# Binding a bacterial DUF1902 domain: a minibinder, change by change

The target is a DUF1902 domain-containing protein from bacteria, and the binder is a 75-residue minibinder.

Target sequence: MPNLLFVRAEWDAEAGVWVATSDDVPGLATEAETMEALSAKLDEMIPELLDANGYPDGSEVSFELLARKFSVAHRRTPA

Starting binder, the first baseline: MSKTISIEEAVERIEAVIEDSGEDVVEIREDENGILRVKPLGGPPFIFGFSAKDDRPSPKLLRKVLKNLRKALSR

Predicted structure:
């Protein structure tokens, strides 16, 4: 049983949300407008999904939320 | 253009994937926290939990849900 679970968040600019999934928590998929709201959802969903899918009960579950967002920043060229 | 769909449309797409796999859907319901739970009939218990902003899942979220579901049902 892994001691640390990894959750990846990807920014969906079209929808304006972070979309979270995990290879360590099968069936997990959620979204939220902010990383704070996303983390709050994950705090609730991860234990419920692990319990529902038969993972051992009675342990704390640690997870790391890793986010990626590609952006382009434009510098102003001095005239 | 709107890039979200209704939760009802999302449920229809989820049901279609399960039916296409040859399984019957036992339960798709939203719990008190807004988490949709999906339990296909006949396999090991496997519950998907997904939650969408304002009950309108983004297309990217739906694609990831359907991908996870197909993976779970294919074995």
């Amino acid at each position: 049983m892994p001691n640390l679970l990894f959750v990846r968040a990807e920014w969906d600019a079209e929808a304006g949300v972070w979309v979270a999934t995990s290879d360590d928590v099968p069936g997990l998929a959620t979204e939220a407008e902010t990383m704070e709201a996303l983390s709050a959802k994950l705090d609730e969903m991860i234990p419920e999904l692990l319990d529902a899918n038969g993972y051992p009960d009675g342990s704390e579950v640690s997870f790391e939320l890793l986010a990626r967002k590609f952006s382009v920043a434009h510098r102003r060229t001095p005239a | 253009m709107s890039k979200t769909i209704s939760i009802e449309e999302a449920v229809e797409r989820i049901e279609a994937v399960i039916e296409d796999s040859g399984e019957d859907v036992v339960e798709i319901r939203e719990d008190e926290n807004g988490i949709l739970r999906v339990k296909p009939l006949g396999g090991p218990p496997f519950i998907f939990g997904f939650s969408a902003k304002d009950d309108r899942p983004s297309p990217k979220l739906l694609r990831k849900v359907l991908k996870n579901l197909r993976k779970a049902l294919s074995r």

All structures here are computed models, and whether each change helps or hurts binding is likewise a computed prediction that no measurement has confirmed.

## The loops around binder residues 33 and 53

Step 1 — N33D + K53Q, binder against the target: no clear predicted change from the baseline, which stays as it is. In the baseline, the binder's N33 hydrogen-bonds to the target's E44, and its K53 forms a salt bridge with the target's E33. In the variant, D33 sets a negative charge close to E44, also negative, and Q53 hardly meets E33. Losing both polar contacts might be expected to cost something, so the contacts don't explain the level result.

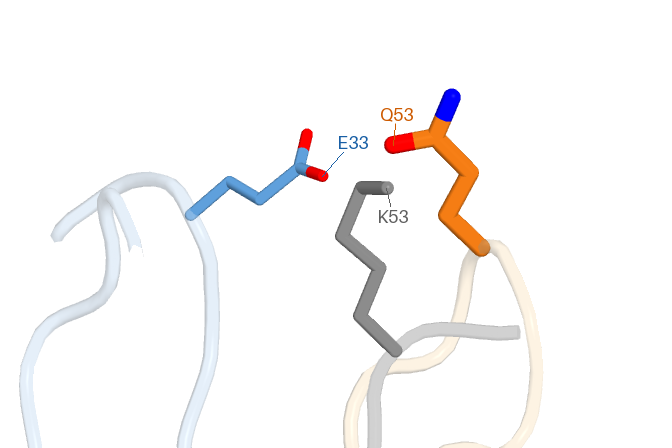
K53Q beside the target's E33, with the old side chain in gray, the new one in orange and the target in blue. Throughout, dashed lines are the polar contacts of just the one model drawn; the discussion ignores those that don't recur across predictions.

## Strand 3, the following loop and the start of helix 2

In the F46T + L61W variant, the binder's hold on the target is predicted to be weaker, and the baseline stays. F46, on the binder's strand 3, packs against the target's P26 and N53. L61, on helix 2, lies against V19, A29, T30 and the side of E31. The model can't place the variant reliably, so its new contacts are unknown. Tryptophan may simply be too bulky for the space leucine fills, but the loss of F46's aromatic ring could matter as much.

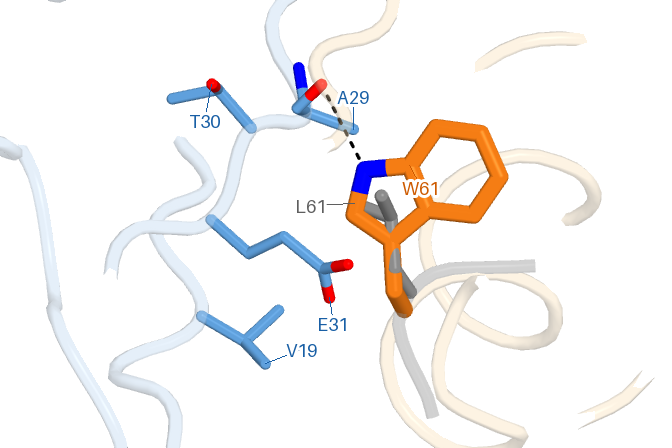
L61W against the target's V19, A29, T30 and E31.

The binder bearing S51K + L61K is predicted to engage the target far less tightly than the baseline does, so neither change is kept. S51, in the loop after strand 3, is richly connected: its backbone pairs with the target's A29, T30 and E31, it hydrogen-bonds to K41, and it packs on M45. The variant has no dependable modelled pose. A likely reason for the large drop is charge, since K51 would bring a positive group towards the target's K41, while K61 would set one against the greasy V19 and A29.

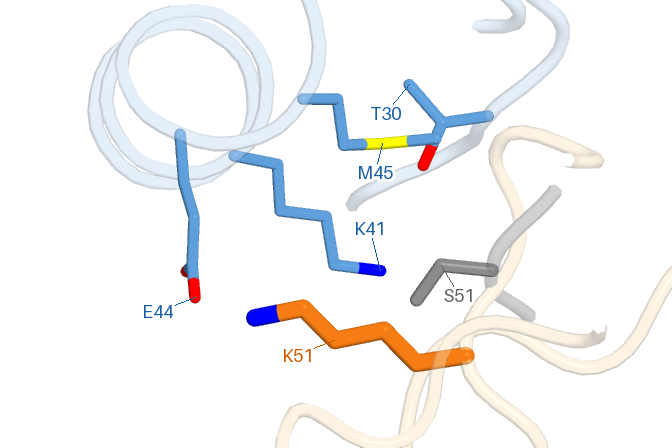
S51K, laid onto the earlier design's pose, near the target's T30, K41, E44 and M45.

With K3E + F46L + S58N + K64L, the binder is predicted to hold the target less firmly, and the baseline is unchanged. K3 lies only at the margin, near the target's E14. S58 hydrogen-bonds to E31 through both its backbone and its side chain, while K64, on helix 2, forms a salt bridge with E10 and packs on V19 and T21. The variant's own contacts can't be read with confidence. K64L does remove a positive charge that faces an acid, a plausible part of the loss, though four changes arrive together and none can be singled out.

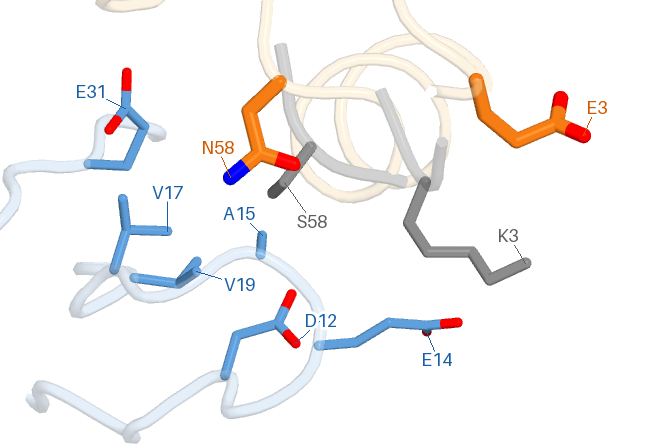
S58N and K3E near the target's D12, E14, A15, V17, V19 and E31.

If the binder undergoes P57K + L61Y, its complex with the target is predicted to form less readily, so the baseline carries on. P57 only grazes the target's E31, whereas L61 is the residue buried against V19, A29, T30 and E31. The modelled pose is again too uncertain to show where the new side chains go. Tyrosine is larger than leucine and carries a polar hydroxyl, which probably suits this mostly greasy patch less well.

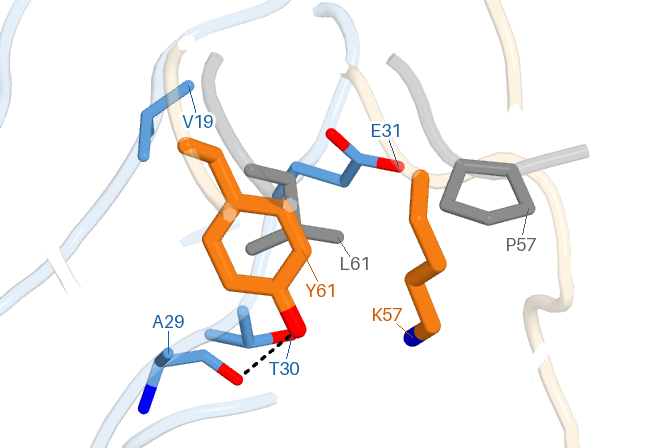
L61Y and P57K near the target's V19, A29, T30 and E31.

## Across strand 3, from residue 46 to residue 50

Step 6 — R37K + F46I + I47D + F50L, binder against the target: a predicted regression from the baseline, which is retained. R37, on strand 2, forms a salt bridge with the target's E48. On strand 3, I47 packs on A52 and its backbone hydrogen-bonds to N53, and just beyond, F50 packs on A29. No trustworthy pose emerges for the variant. I47D looks costly because it swaps a greasy side chain for a charged one beside an alanine, but the other changes may share the blame.

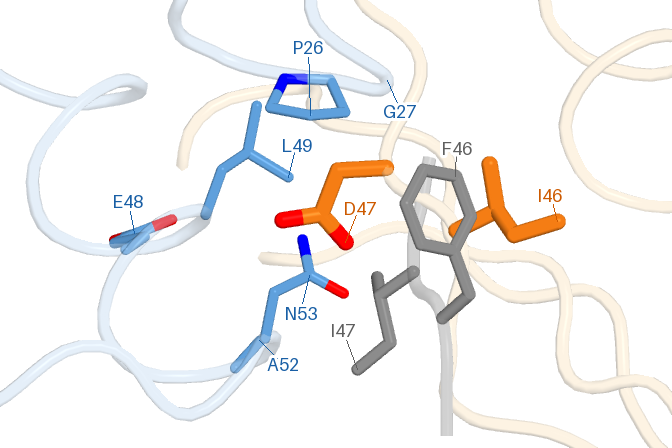
I47D and F46I, laid onto the earlier design's pose, near the target's P26, G27, E48, L49, A52 and N53.

In the F46K + S58W variant, the binder's hold on the target is predicted to be much weaker, and the baseline stays put. F46 gives up its aromatic packing on P26 and N53 for a charged chain, and small S58, hydrogen-bonded to E31, becomes the largest side chain there is. The model doesn't settle on a pose. Either the charge at 46 or the bulk at 58 could account for the drop, and the pair can't be separated.

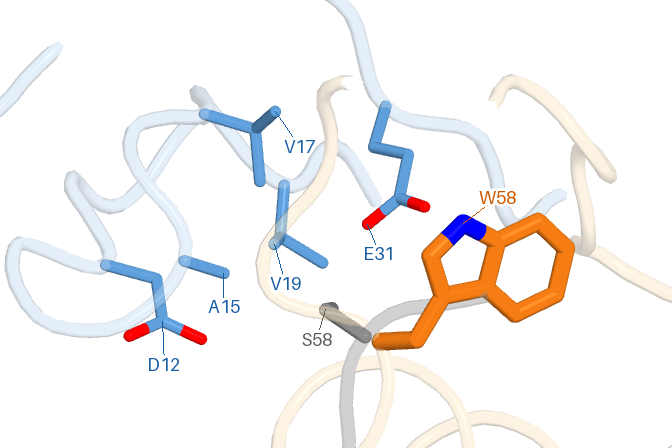
S58W, laid onto the earlier design's pose, near the target's D12, A15, V17, V19 and E31.

The binder bearing K3D + S51Y is predicted to engage the target less tightly than the baseline does, and it is set aside. K3 has little contact to lose. S51 has much more, with its hydrogen bonds to A29, T30, E31 and K41 and its packing on M45. The variant's pose is unresolved, but tyrosine, like the lysine tried here before, is far larger than serine and may not fit so close to the target.

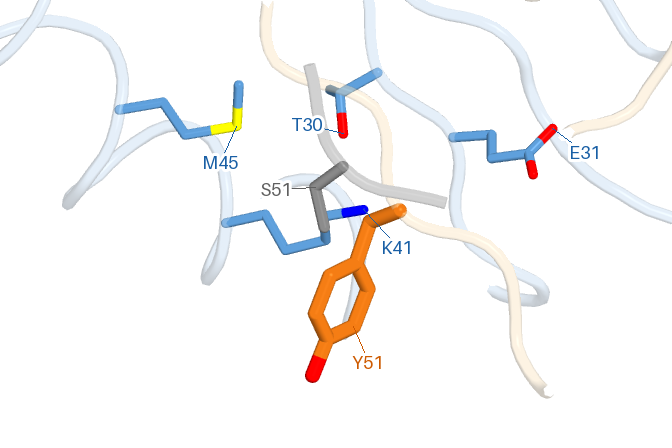
S51Y near the target's T30, E31, K41 and M45.

With F46M + L61H, the binder is predicted to hold the target far less firmly, and the baseline survives. Methionine keeps position 46 greasy but loses the aromatic ring that sits on P26 and N53. Histidine puts a polar ring where L61 meets V19 and A29. With no reliable pose for the variant, the best inference is that polarity at 61 is poorly tolerated, with F46M a possible contributor.

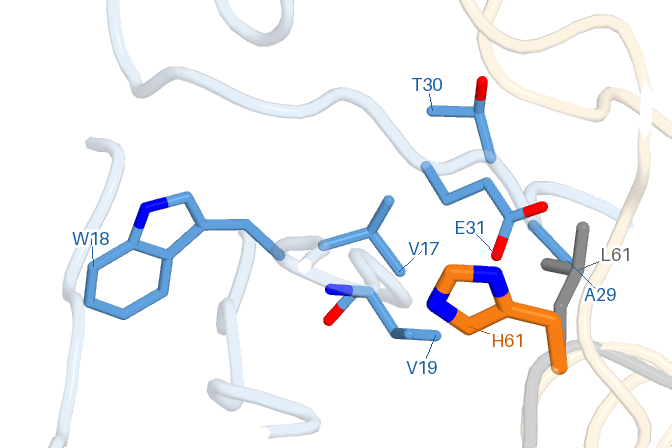
L61H, laid onto the earlier design's pose, near the target's V17, W18, V19, A29, T30 and E31.

If the binder undergoes I47V + F48A, its complex with the target is predicted to form about as readily, so the baseline is kept. This time the variant can be modelled. V47 loses the packing on A52 and the backbone hydrogen bond to N53, and A48 has only a faint touch on G27, where F48 packed. F50 and S51 also lose contacts with A29. The one gain is N68, on helix 2, which now packs on G27. That seems small compensation, and the contacts don't account for the even result.

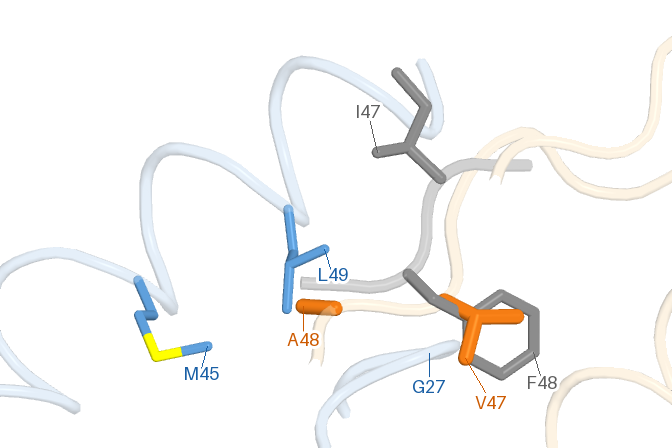
I47V and F48A, with the old binder laid onto the new pose, near the target's G27, M45 and L49.

## Helix 2, from residue 60 to residue 68

Step 11 — K3R + L61K, binder against the target: a large predicted regression from the baseline, which stays. K3R keeps the positive charge at a position that scarcely meets the target, so L61K is the more likely cause, although it isn't tested alone. The pose is uncertain. As before, a charge placed against V19 and A29 is a reasonable explanation.

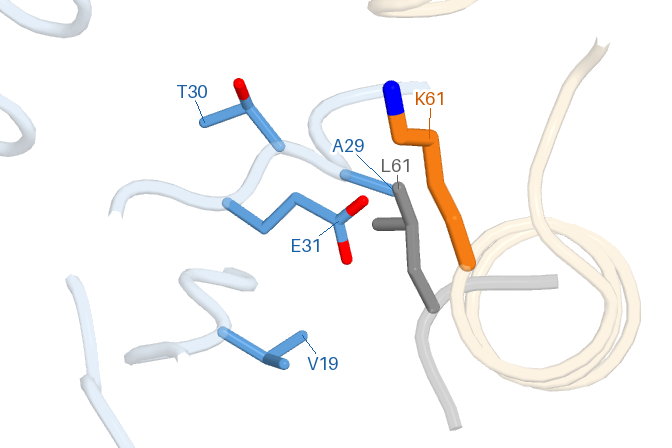
L61K near the target's V19, A29, T30 and E31.

In the K60R + N68I variant, the binder's hold on the target is predicted to be much stronger, and this binder becomes the new baseline. R60 keeps what K60 had: a salt bridge with the target's E10 and packing on D12 and V19. I68 lies loosely near T21, G27, L28 and A29, where a greasy side chain should be more at home than asparagine. The whole pose also shifts. P45 now packs on L49 and A52, R37 packs on E48, and D31 no longer sits close to the like-charged E48, while I47 and F48 lose their packing on A52 and G27. The two changes can't be credited separately.

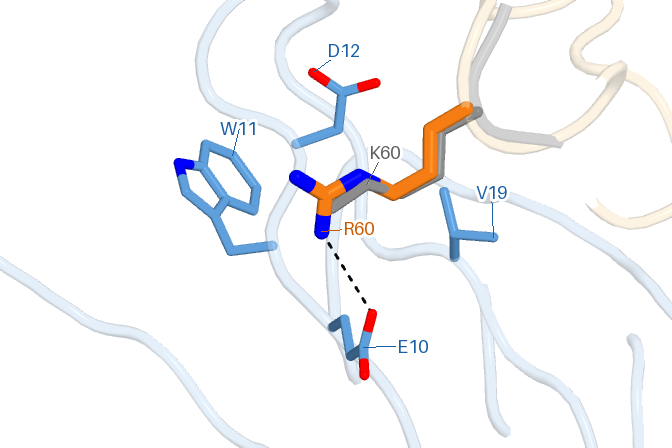
K60R near the target's E10, W11, D12 and V19.

## The strand 3 edge, from residue 45 to residue 50

The binder bearing P45V + P57M is predicted to engage the target more tightly than the baseline does, and it replaces that baseline. P45 packs on the target's L49, A52 and N53. V45 keeps the packing on A52 and adds a backbone hydrogen bond to N53, something proline's ring makes harder, which may be the source of the gain. M57 still only brushes E31. There are small costs elsewhere, as R37 no longer packs on E48 and S51 loses a backbone hydrogen bond to E31.

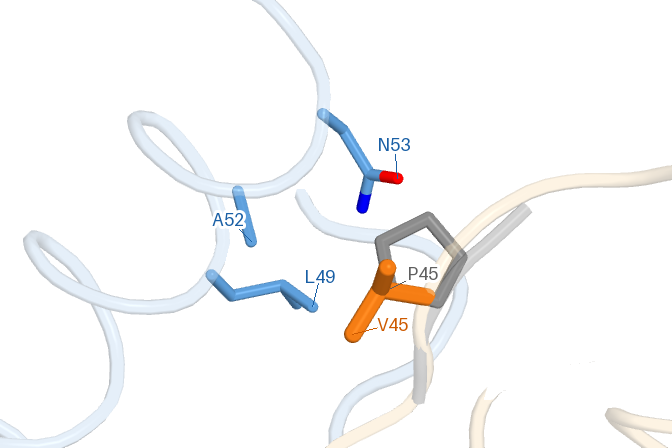
P45V near the target's L49, A52 and N53.

With F48Y + I68V, the binder is predicted to hold the target far less firmly, so the baseline holds. F48 packs on A29 in this baseline, whereas Y48 packs on G27. V68 still packs on G27, as I68 did. Around them, V45 loses A52, F46 loses G27, and I47 loses its backbone pairing with G27. Tyrosine's extra hydroxyl may sit badly against this greasy stretch, though I68V is not cleared.

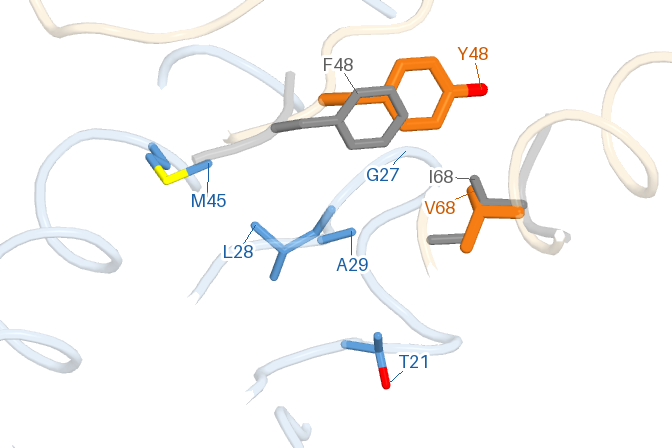
F48Y and I68V near the target's T21, G27, L28, A29 and M45.

If the binder undergoes G49V + R60K, its complex with the target is predicted to form far less readily, and the baseline remains. G49's backbone pairs with the backbones of the target's A29 and E31, but V49 loses that pairing and barely reaches A29. K60 keeps the salt bridge with E10 and loses the one R60 makes with D12. I35, V45 and I47 lose contacts too. Valine's side chain, where glycine has none, probably pushes the strands apart, with the lost D12 bridge perhaps adding to the cost.

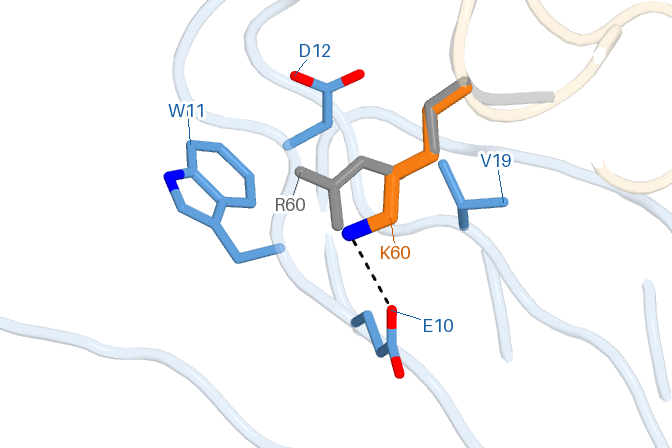
R60K near the target's E10, W11, D12 and V19.

Step 16 — G49D + F50S, binder against the target: a large predicted regression from the baseline, which is kept. On paper the contacts look good. D49 keeps the backbone pairing with A29 and E31, adds a backbone hydrogen bond to T30, and forms a salt bridge with K41. S50 keeps its backbone hydrogen bond to K41 and packs on E31. The only listed loss is I35's packing on M45, so the contacts don't explain the result.

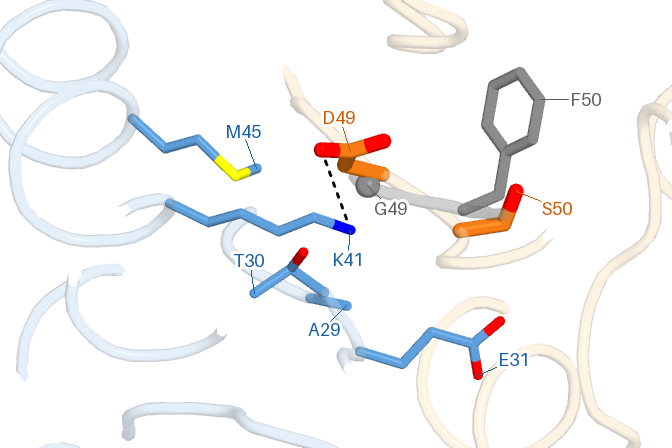
G49D and F50S near the target's A29, T30, E31, K41 and M45.

## Strands 2 and 3 over the target's helix

In the M1S + I35Y + P44I + I47L variant, the binder's hold on the target is predicted to be stronger, and it becomes the baseline. I35, on strand 2, packs on the target's M45 alone. Y35 covers K41, E44 and M45 and hydrogen-bonds to E44, a reach that its larger, hydroxyl-bearing ring makes possible. I44 now packs on P26 and N53, which P44 hardly met. L47 keeps I47's contacts with G27, A29, M45, E48 and L49, and residue 1 has no steady contact either way. Against this, D31 is again close to E48 and G49 loses its pairing with E31. Y35 and I44 bring the clearest new contacts, but the gain belongs to the group.

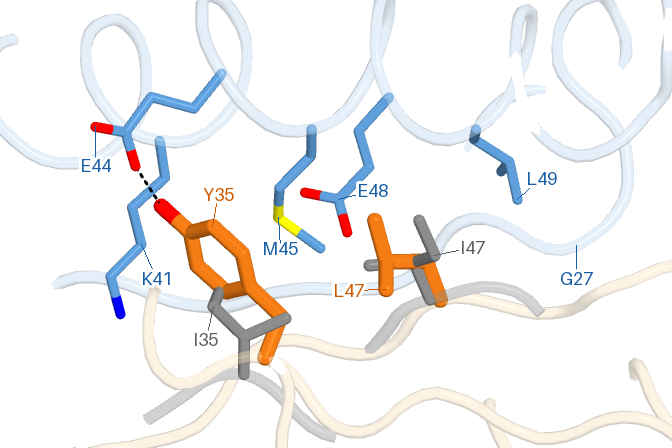
I47L and I35Y near the target's G27, K41, E44, M45, E48 and L49.

The binder bearing R37E + F48G + F50I + S58A is predicted to engage the target far less tightly than the baseline does, and it is not carried forward. R37 lies loosely by E48 and A52, F48 packs on A29, F50's backbone hydrogen-bonds to K41, and S58 hydrogen-bonds to E31. The variant's pose is not dependable. Several losses are plausible, among them the packing that F48G strips away, and they can't be told apart.

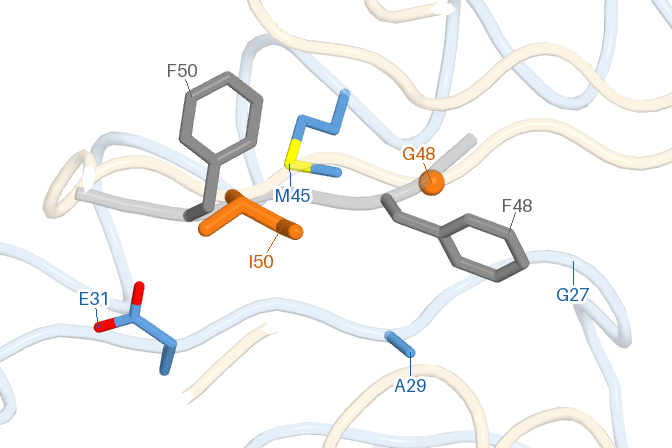
F48G and F50I near the target's G27, A29, E31 and M45.

The best design overall is therefore the binder with M1S, I35Y, P44I, P45V, I47L, P57M, K60R and N68I, predicted to bind far better than the starting one.

Best binder: SSKTISIEEAVERIEAVIEDSGEDVVEIREDENGYLRVKPLGGIVFLFGFSAKDDRMSPRLLRKVLKILRKALSR

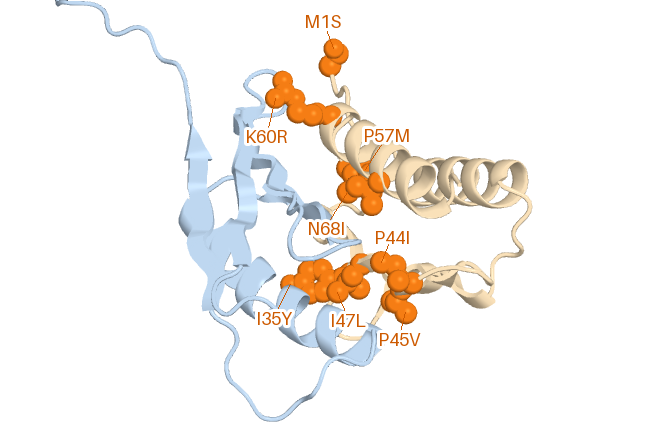
The whole complex, target in pale blue and binder in pale orange, with the side chains that differ from the start shown as orange spheres.

## What this target wants from a binder

The predictions favor a greasy strand 3 laid along the target's P26 to A29 stretch and the helix residues L49, A52 and N53. Branched aliphatic side chains do well at 44 and 45, and isoleucine or leucine at 47, where aspartate appears in a losing group. Position 46 is best left as phenylalanine, since every replacement tried there comes with a loss, though always alongside other changes. Position 48 is less clear: tyrosine and glycine fall in losing groups, yet alanine, paired with I47V, costs nothing overall.

G49 should stay glycine, as both side chains tried there accompany large losses. The neighbouring S51 seems to need to stay small, and S58 is also best kept, with its hydrogen bonds to E31. On strand 2, a tyrosine at 35 suits the target's K41, E44 and M45.

On helix 2, positive charge belongs at 60 and 64, facing the target's acidic E10 and D12, with arginine looking the better choice at 60. L61 should remain leucine: bulkier, polar and charged replacements all appear in weaker variants, and lysine fares very badly with two different partners. A greasy residue at 68, isoleucine for preference, fits the same surface.

The main things to avoid are charge against V19 and A29, bulk where the strands run close, and acids beside E44 and E48. That last point rests on general chemistry more than on these steps, because N33D came without a clear penalty and D31 sits near E48 even in the best design. Most changes were made in groups, so these are leanings to test one at a time.